# Mutational analysis of a minibinder against a ProQ/FINO family protein

The target is a ProQ/FINO family protein from Brucellaceae.

Target sequence: MNINSTIVSKPPVATEKDLRRCKAIESLLVQPLGVLPTEIGDPIRPVTIGFFQQVSPLLKPDASVTALRRAIGAYVHSKRYYLSCSQTDAMRHDLDGNPFEPVSETDRLNAEERLSASGQQTNIVPTSSIAPSPVSEAQSKRDLIRAALLGKSRS

Starting minibinder sequence: PPLSPEEAAALEAAMRQMRRLLERMENTSGAERRAAARQHDKLVLKYDPLMSDEIFFPVFGRMFELLDAEEDAEAQ

Predicted starting complex, target first:
Amino acid sequence: MNINSTIVSKPPVATEKDLRRCKAIESLLVQPLGVLPTEIGDPIRPVTIGFFQQVSPLLKPDASVTALRRAIGAYVHSKRYYLSCSQTDAMRHDLDGNPFEPVSETDRLNAEERLSASGQQTNIVPTSSIAPSPVSEAQSKRDLIRAALLGKSRS
Amino acid sequence: PPLSPEEAAALEAAMRQMRRLLERMENTSGAERRAAARQHDKLVLKYDPLMSDEIFFPVFGRMFELLDAEEDAEAQ
Repeated sequence: MNINSTIVSKPPVATEKDLRRCKAIESLLVQPLGVLPTEIGDPIRPVTIGFFQQVSPLLKPDASVTALRRAIGAYVHSKRYYLSCSQTDAMRHDLDGNPFEPVSETDRLNAEERLSASGQQTNIVPTSSIAPSPVSEAQSKRDLIRAALLGKSRS
Repeated sequence: PPLSPEEAAALEAAMRQMRRLLERMENTSGAERRAAARQHDKLVLKYDPLMSDEIFFPVFGRMFELLDAEEDAEAQ
């Protein structure tokens, strides 16, 4: 029996690779984020929906928005991040690292699917329809234009 | 803000090319995969300003997953 057995669901812990990705994110920001691991062995914690939108105001004045999107993308599509989302009792955390809501069953199952990825599916559509923040009218228009272009191009 | 018709058409063409590059990455490994990923990344960097998060993360997510797996294999 392990000393850590008092925790029913153990999130995956950060490796050197995970820390490099987190440091790449924080290097673009005016301040660190409490939710990100800082040492090997720190837990990897699911982040809030709309994480990019919450982090982008912290971007350094001379840092690239594109670089931030790429750094976040690399972290949230990593194996250990998916493992963190797939745990039975996984919680999303705010920027300070405080848990505030469960990872939805849909997102947990999606993370499991990505992890079990023998012949990994490029399941772009379902993720985009579920993950996004509340959309503006402009956002809806982009989706309609995309659908119309794809439909008109012969299905 | 909505995309102009010209921006929408350019993004659609780029997304078709990105999907072809992702297919190449799926079917290769090592140096070939990384070369396709670099080409994919260049297209993404060029068109990132036209992408919403709903478009960006699904398009890039698979690239990041494949590169993450390649890095693990290299560490072995």

Every structure and every effect on binding described here comes from computation, not experiment.

## The helix 3 periphery and the helix 2 contacts

Step 1, p.Glu54Val/p.Asp68Pro, is predicted to be deleterious. Binder Glu54 only grazes the target, whereas Asp68 forms salt bridges with target Lys17 and Arg21 and a hydrogen bond to the Lys79 backbone. Proline removes that charge and may distort helix 3, but the variant cannot be placed reliably, and neither mutation is tested alone.

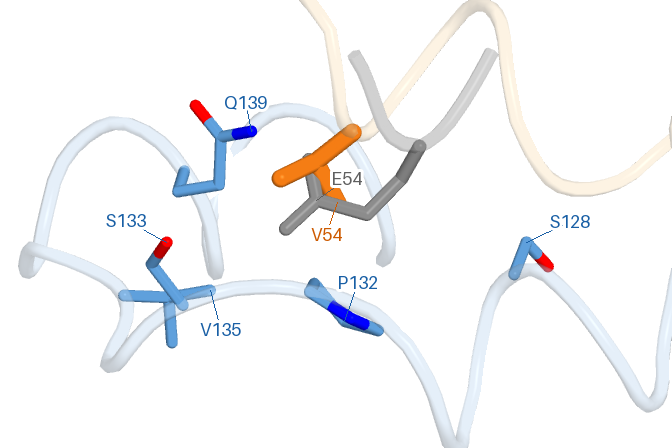
Binder p.Glu54Val superposed on the earlier pose, with the old side chain gray, the new one orange and target residues, including Ser133 and Gln139, blue. Only one of the repeated predictions is pictured each time, with dashes for its possible hydrogen bonds; the text follows the consensus of the predictions, so the two can differ.

In step 2, p.Arg19Glu/p.Pro58Tyr is predicted to be neutral and is not kept. Neither original residue has a steady target partner. In a shifted pose, binder Glu19 pairs with target Arg146, and binder Tyr58 rests against target Ile145 and Leu149. These added contacts bring no net predicted gain.

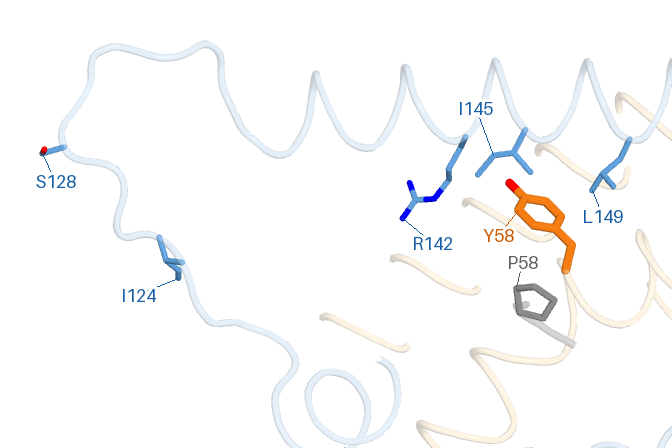
Binder p.Pro58Tyr with target Arg142, Ile145 and Leu149.

Step 3 introduces p.Glu12Lys/p.Asp41Asn, and predicted affinity is lower. Binder Glu12 has no lasting contact, while Asp41 on helix 2 forms a salt bridge with target Arg70. No dependable pose emerges. Losing the bridge could matter, as could making the binder more positive opposite an arginine-rich surface.

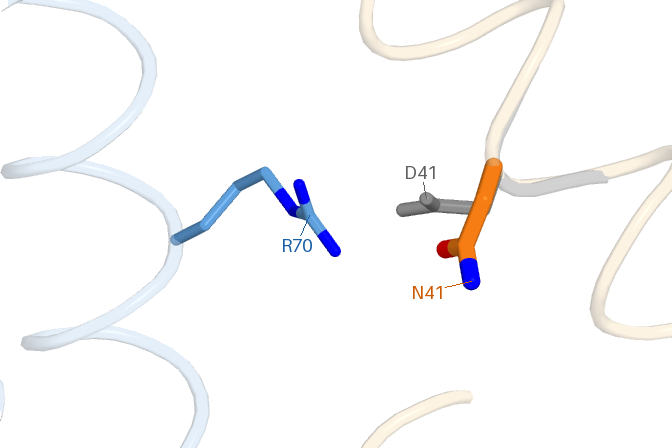
Binder p.Asp41Asn, overlaid on the earlier pose, beside target Arg70.

With p.Arg19Glu/p.Asp48Ser, step 4 comes out far ahead in the prediction and becomes the best design so far. Binder Asp48 hydrogen-bonds to target Thr66 and pairs with Arg69; serine keeps only the hydrogen bond, and the pose shifts. Binder residue 19 has no steady contact in either form. A smaller residue 48 may let helix 2 settle more comfortably, although the two effects are not separated.

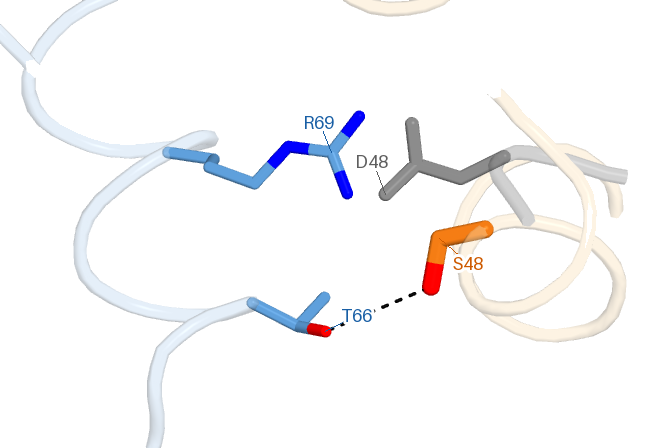
Binder p.Asp48Ser with target Thr66 and Arg69.

## Helix 3 and the loop before it

Step 5, p.Phe57Tyr, is disfavored by the calculation. Binder Phe57 nestles among target Phe52, Arg69, Ile72 and Gly73, of which tyrosine retains only Phe52. The added hydroxyl probably fits poorly in this largely nonpolar site. New helix 1 contacts with target Ile145 and Leu149 do not compensate.

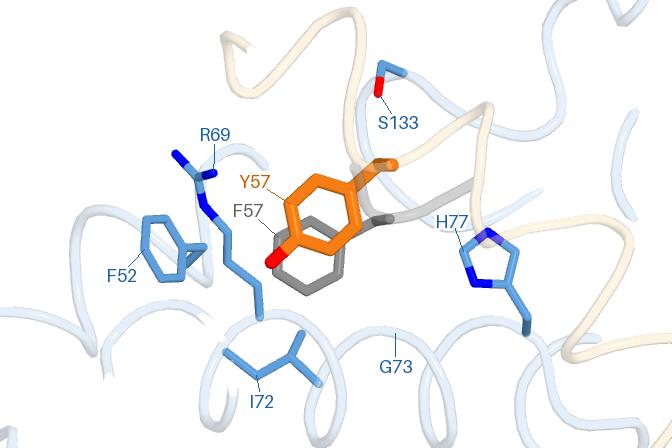
Binder p.Phe57Tyr with target Phe52, Arg69, Ile72 and Gly73.

In step 6, p.Ser52Gln leaves predicted affinity essentially unchanged, and serine stays. The backbone of binder Ser52 hydrogen-bonds to target Arg69, whereas glutamine only brushes Arg69 and Lys152. The shifted binder gains contacts with target Arg142 and Ile145, which may offset the lost bond.

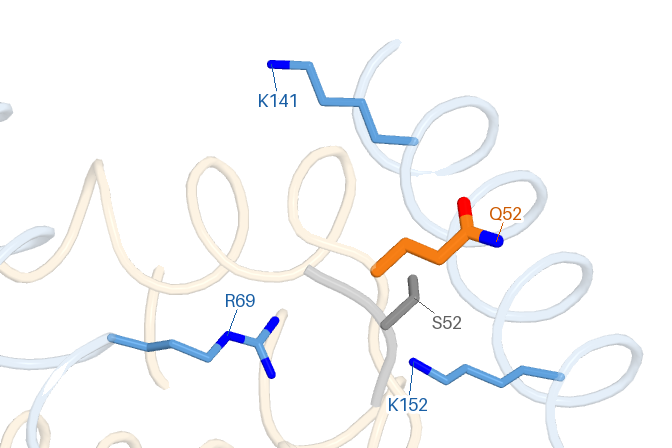
Binder p.Ser52Gln with target Arg69, Lys141 and Lys152.

The step 7 variant, p.Asp53Thr/p.Phe64His, is predicted to bind much more weakly. Binder Asp53 engages target Phe52, Gln53 and Arg69, and binder Phe64 covers target Arg70, Gly73 and Ala74. The variant's placement is uncertain. Threonine cannot preserve the salt bridge to Arg69, and histidine is more polar than phenylalanine, so either could contribute.

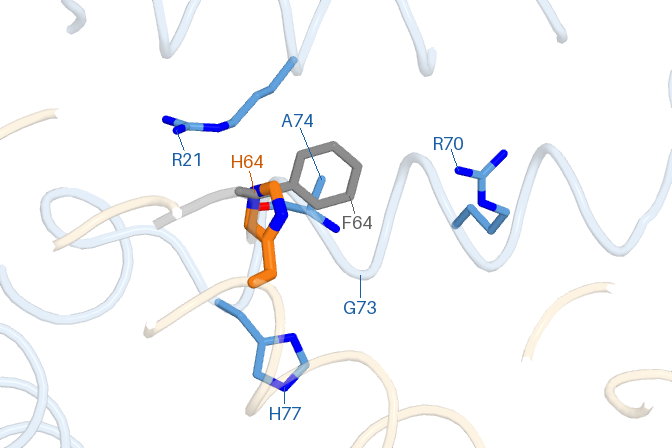
Binder p.Phe64His with target Arg70, Gly73, Ala74 and His77.

Step 8 combines p.Asp53Trp/p.Pro58Tyr and comes out far behind in the prediction. Binder Trp53 lies against target Phe52 and Arg69 but lacks aspartate's hydrogen bond to Gln53 and salt bridge to Arg69. Binder Tyr58 reaches target Ile145, while binder Leu45 leaves target Arg70. Together with step 7, this suggests a role for the acid at position 53 without isolating it.

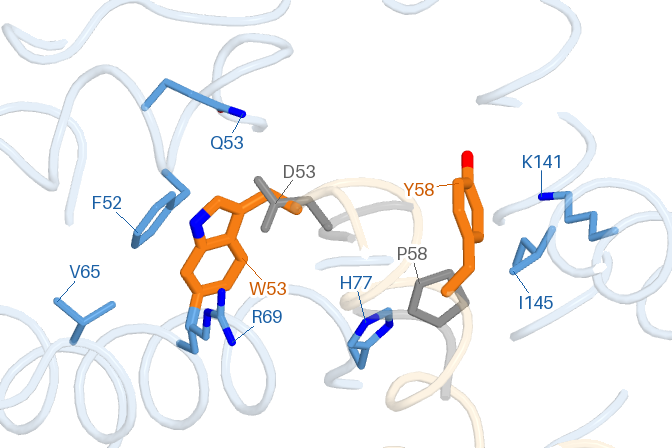
Binder p.Asp53Trp/p.Pro58Tyr with target Phe52, Gln53, Arg69 and Ile145.

Step 9, p.Asp68Glu, is predicted to be beneficial and is carried forward. Glutamate keeps the salt bridge to target Arg21 but gives up aspartate's bonds to Lys17 and Lys79. As the pose shifts, binder Phe60 takes over from Phe64 at target Gly73 and also meets Ala74, and binder Ser48 gains a hydrogen bond to target Arg69. The extra methylene may preserve the charge pair while allowing a better fit elsewhere.

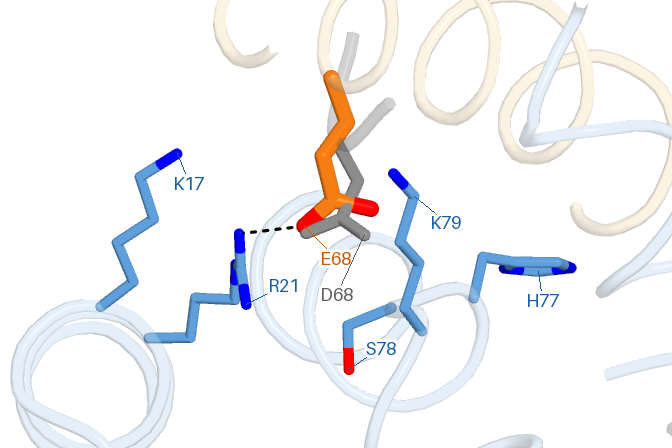
Binder p.Asp68Glu with target Lys17, Arg21 and Lys79.

In step 10, p.Pro58Tyr alone is strongly disfavored by the calculation. Binder Pro58 has no steady partner. Tyrosine touches target Ile124, but the recently formed contacts of binder Ser48 with target Arg69 and binder Phe60 with target Gly73 disappear. Proline may support this particular pose indirectly; the neutral pair in step 2 suggests that the cost depends on the surrounding sequence.

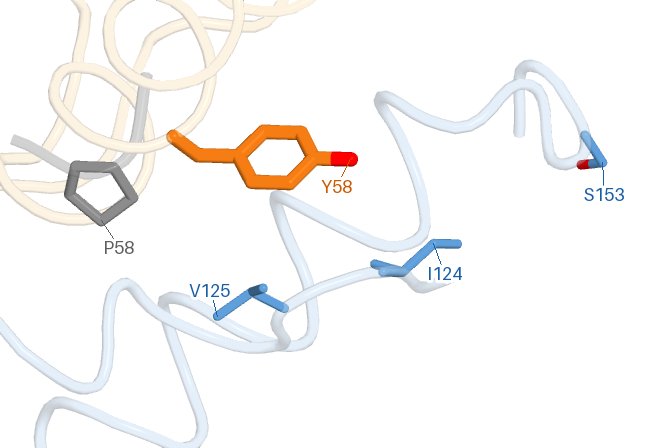
Binder p.Pro58Tyr with target Ile124, Val125 and Ser153.

## The central contacts and the flanking helices

Step 11 introduces p.Arg33Tyr/p.Glu54Phe, and predicted affinity is much lower than for the best design so far. Neither original binder residue contacts the target consistently, and the variant has no reliable pose. Two charged side chains become aromatic, but the contacts do not explain the loss.

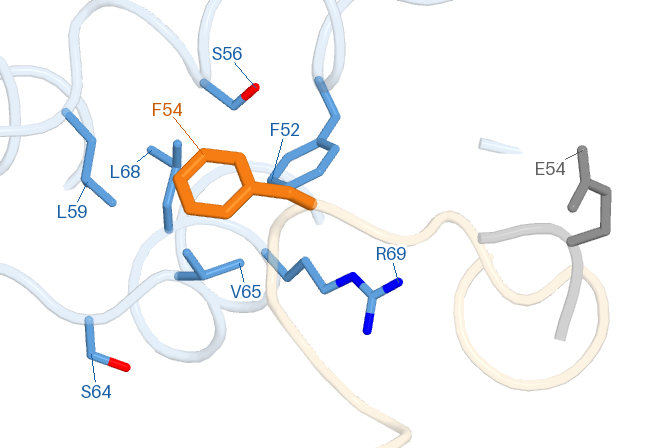
Binder p.Glu54Phe, superposed on the earlier pose, with target Phe52, Val65 and Arg69.

Step 12, p.Ser48Thr, is predicted to be strongly deleterious. Binder Ser48 hydrogen-bonds to target Thr66 and Arg69, engaging the latter through its backbone as well. Threonine still touches Thr66 but makes none of these bonds. Because both residues carry a hydroxyl, the extra methyl group probably prevents the close approach or orientation that the bonds require.

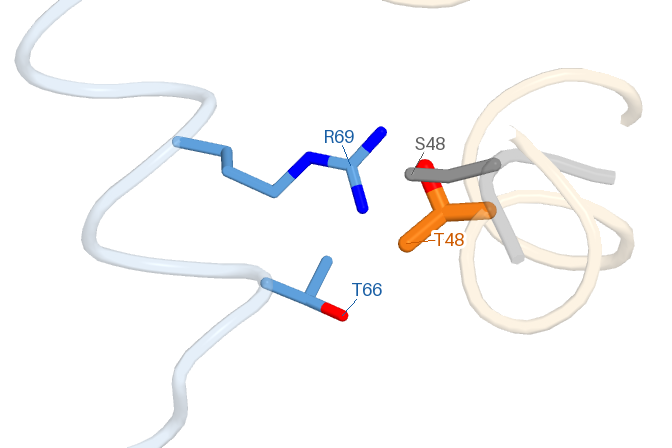
Binder p.Ser48Thr with target Thr66 and Arg69.

With p.Glu19Leu/p.Leu22Tyr, step 13 falls far behind in the prediction. In the best design so far, binder Glu19 on helix 1 pairs with target Arg146 and touches Leu150, while binder Leu22 has no steady partner. The variant cannot be positioned with confidence. Added nonpolar surface at 19 or extra bulk at 22 might disturb the helix's packing, but the cause is unresolved.

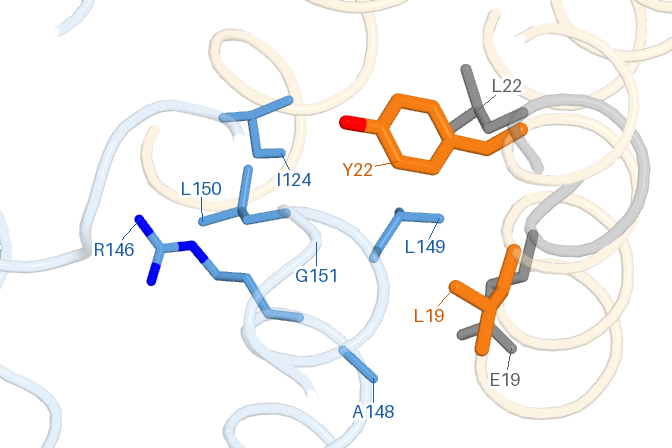
Binder p.Glu19Leu/p.Leu22Tyr with target Arg146, Leu149 and Leu150.

The step 14 variant, p.Phe60Tyr, is predicted to bind more weakly. Binder Phe60 lies across target Arg70, Gly73 and Ala74. Tyrosine gains a hydrogen bond to Arg70 but leaves the two small residues, and binder Phe64 slides away from target Arg21 and His77. As at position 57, a plain phenyl ring appears better suited to the nonpolar surface.

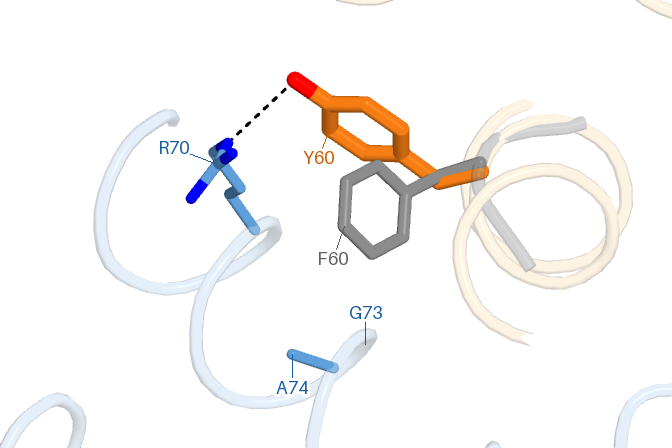
Binder p.Phe60Tyr with target Arg70, Gly73 and Ala74.

In step 15, p.Phe57Asp/p.Glu68Asp is heavily disfavored by the calculation. Binder Asp57 replaces the ring's extensive packing with just a hydrogen bond to target His77. Binder Asp68 recovers its earlier bonds to target Lys17 and Lys79, but binder Ser48 loses its hold on target Arg69. Step 9 already argues against the reversion, and putting a charge in the nonpolar site probably adds to the cost.

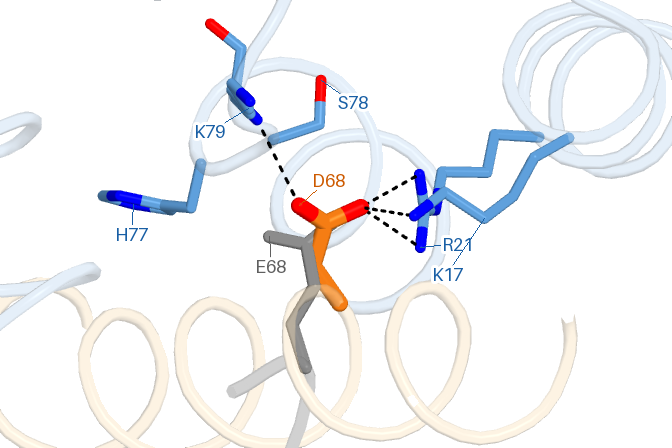
Binder p.Glu68Asp with target Lys17, Arg21, Ser78 and Lys79.

Step 16 introduces p.Arg16Gln/p.Glu19Arg; predicted affinity is higher, and both mutations are kept. Binder Arg16 sits near the like-charged target Arg146, with which binder Glu19 forms a salt bridge. In the shifted pose, neither Gln16 nor the restored Arg19 has a steady contact. Relief of repulsion may outweigh the lost bridge, though neither mutation can be credited separately.

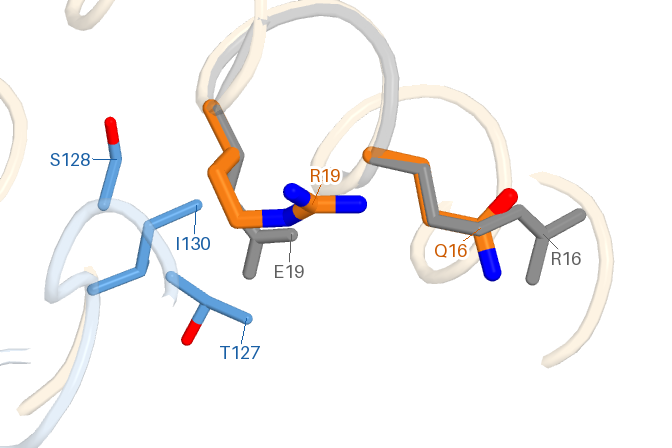
Binder p.Arg16Gln/p.Glu19Arg, with the earlier binder overlaid on the variant's pose, near target Thr127, Ser128 and Ile130.

Step 17, p.Met51Gln/p.Ser52Trp, is predicted to be highly deleterious. The backbone of binder Met51 hydrogen-bonds to target Arg69, and binder Ser52 skims target Arg69 and Arg142. No trustworthy pose is obtained for the variant. A bulky indole or the loss of methionine could reshape this loop and misalign its backbone.

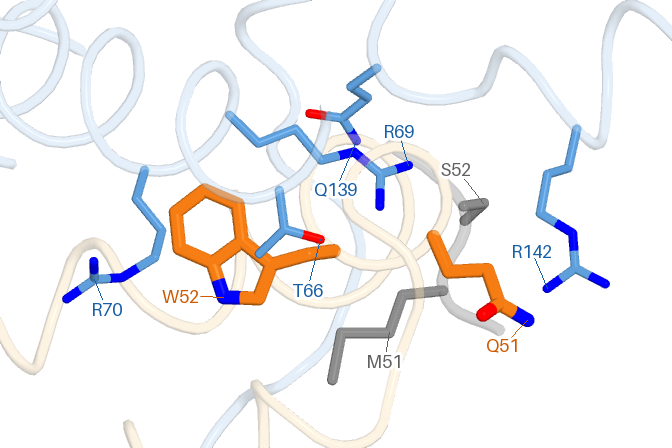
Binder p.Met51Gln/p.Ser52Trp, superposed on the earlier pose, with target Thr66, Arg69 and Arg142.

## The interface as a whole

The best design overall is that of step 16, which is predicted to bind far more tightly than the start and has a confidently modelled interface. Because position 19 returns to arginine, its net mutations are p.Arg16Gln/p.Asp48Ser/p.Asp68Glu.

Final minibinder sequence: PPLSPEEAAALEAAMQQMRRLLERMENTSGAERRAAARQHDKLVLKYSPLMSDEIFFPVFGRMFELLEAEEDAEAQ

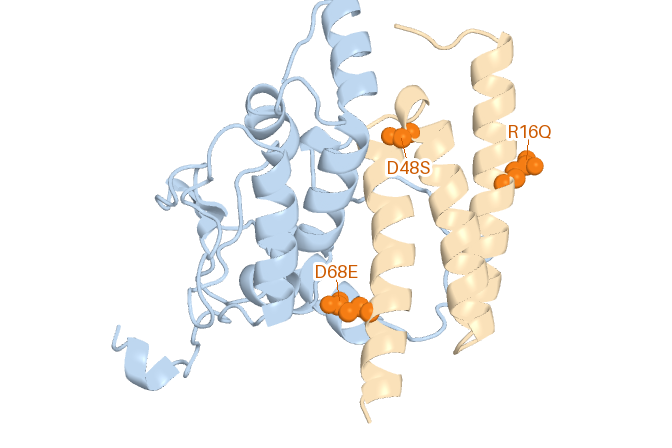
The final complex, with the target pale blue, the binder pale orange and side chains that differ from the start as orange spheres.

The predictions favor a nonpolar aromatic center on helix 3. Binder Phe57 sits against target Phe52, Arg69, Ile72, Gly73 and His77; binder Phe60 covers target Arg70, Gly73 and Ala74; and binder Phe64 extends to target Arg21, His77 and Ser78. Beside this center, they favor a small, unbranched hydroxyl residue at binder position 48, where serine bonds to target Thr66 and Arg69.

Around these contacts, the favored design meets the target's basic residues with acids. Binder Asp41, Asp53, Glu65 and Glu68 pair with target Arg70, Arg69, Arg114 and Arg21, respectively, and binder Glu71 and Asp72 both reach target Lys17. Of these positions, only 68 is tested alone, and there glutamate is preferred to aspartate.

The predictions argue against tyrosine at binder positions 57 and 60, threonine at 48 and, once Ser48 and Glu68 are present, tyrosine in place of Pro58. More tentatively, paired mutations advise against removing the interface acids, enlarging the loop residue at 52 or placing a positive charge near target Arg146. New peripheral contacts are not favored when they come at the expense of the central packing and hydrogen bonds.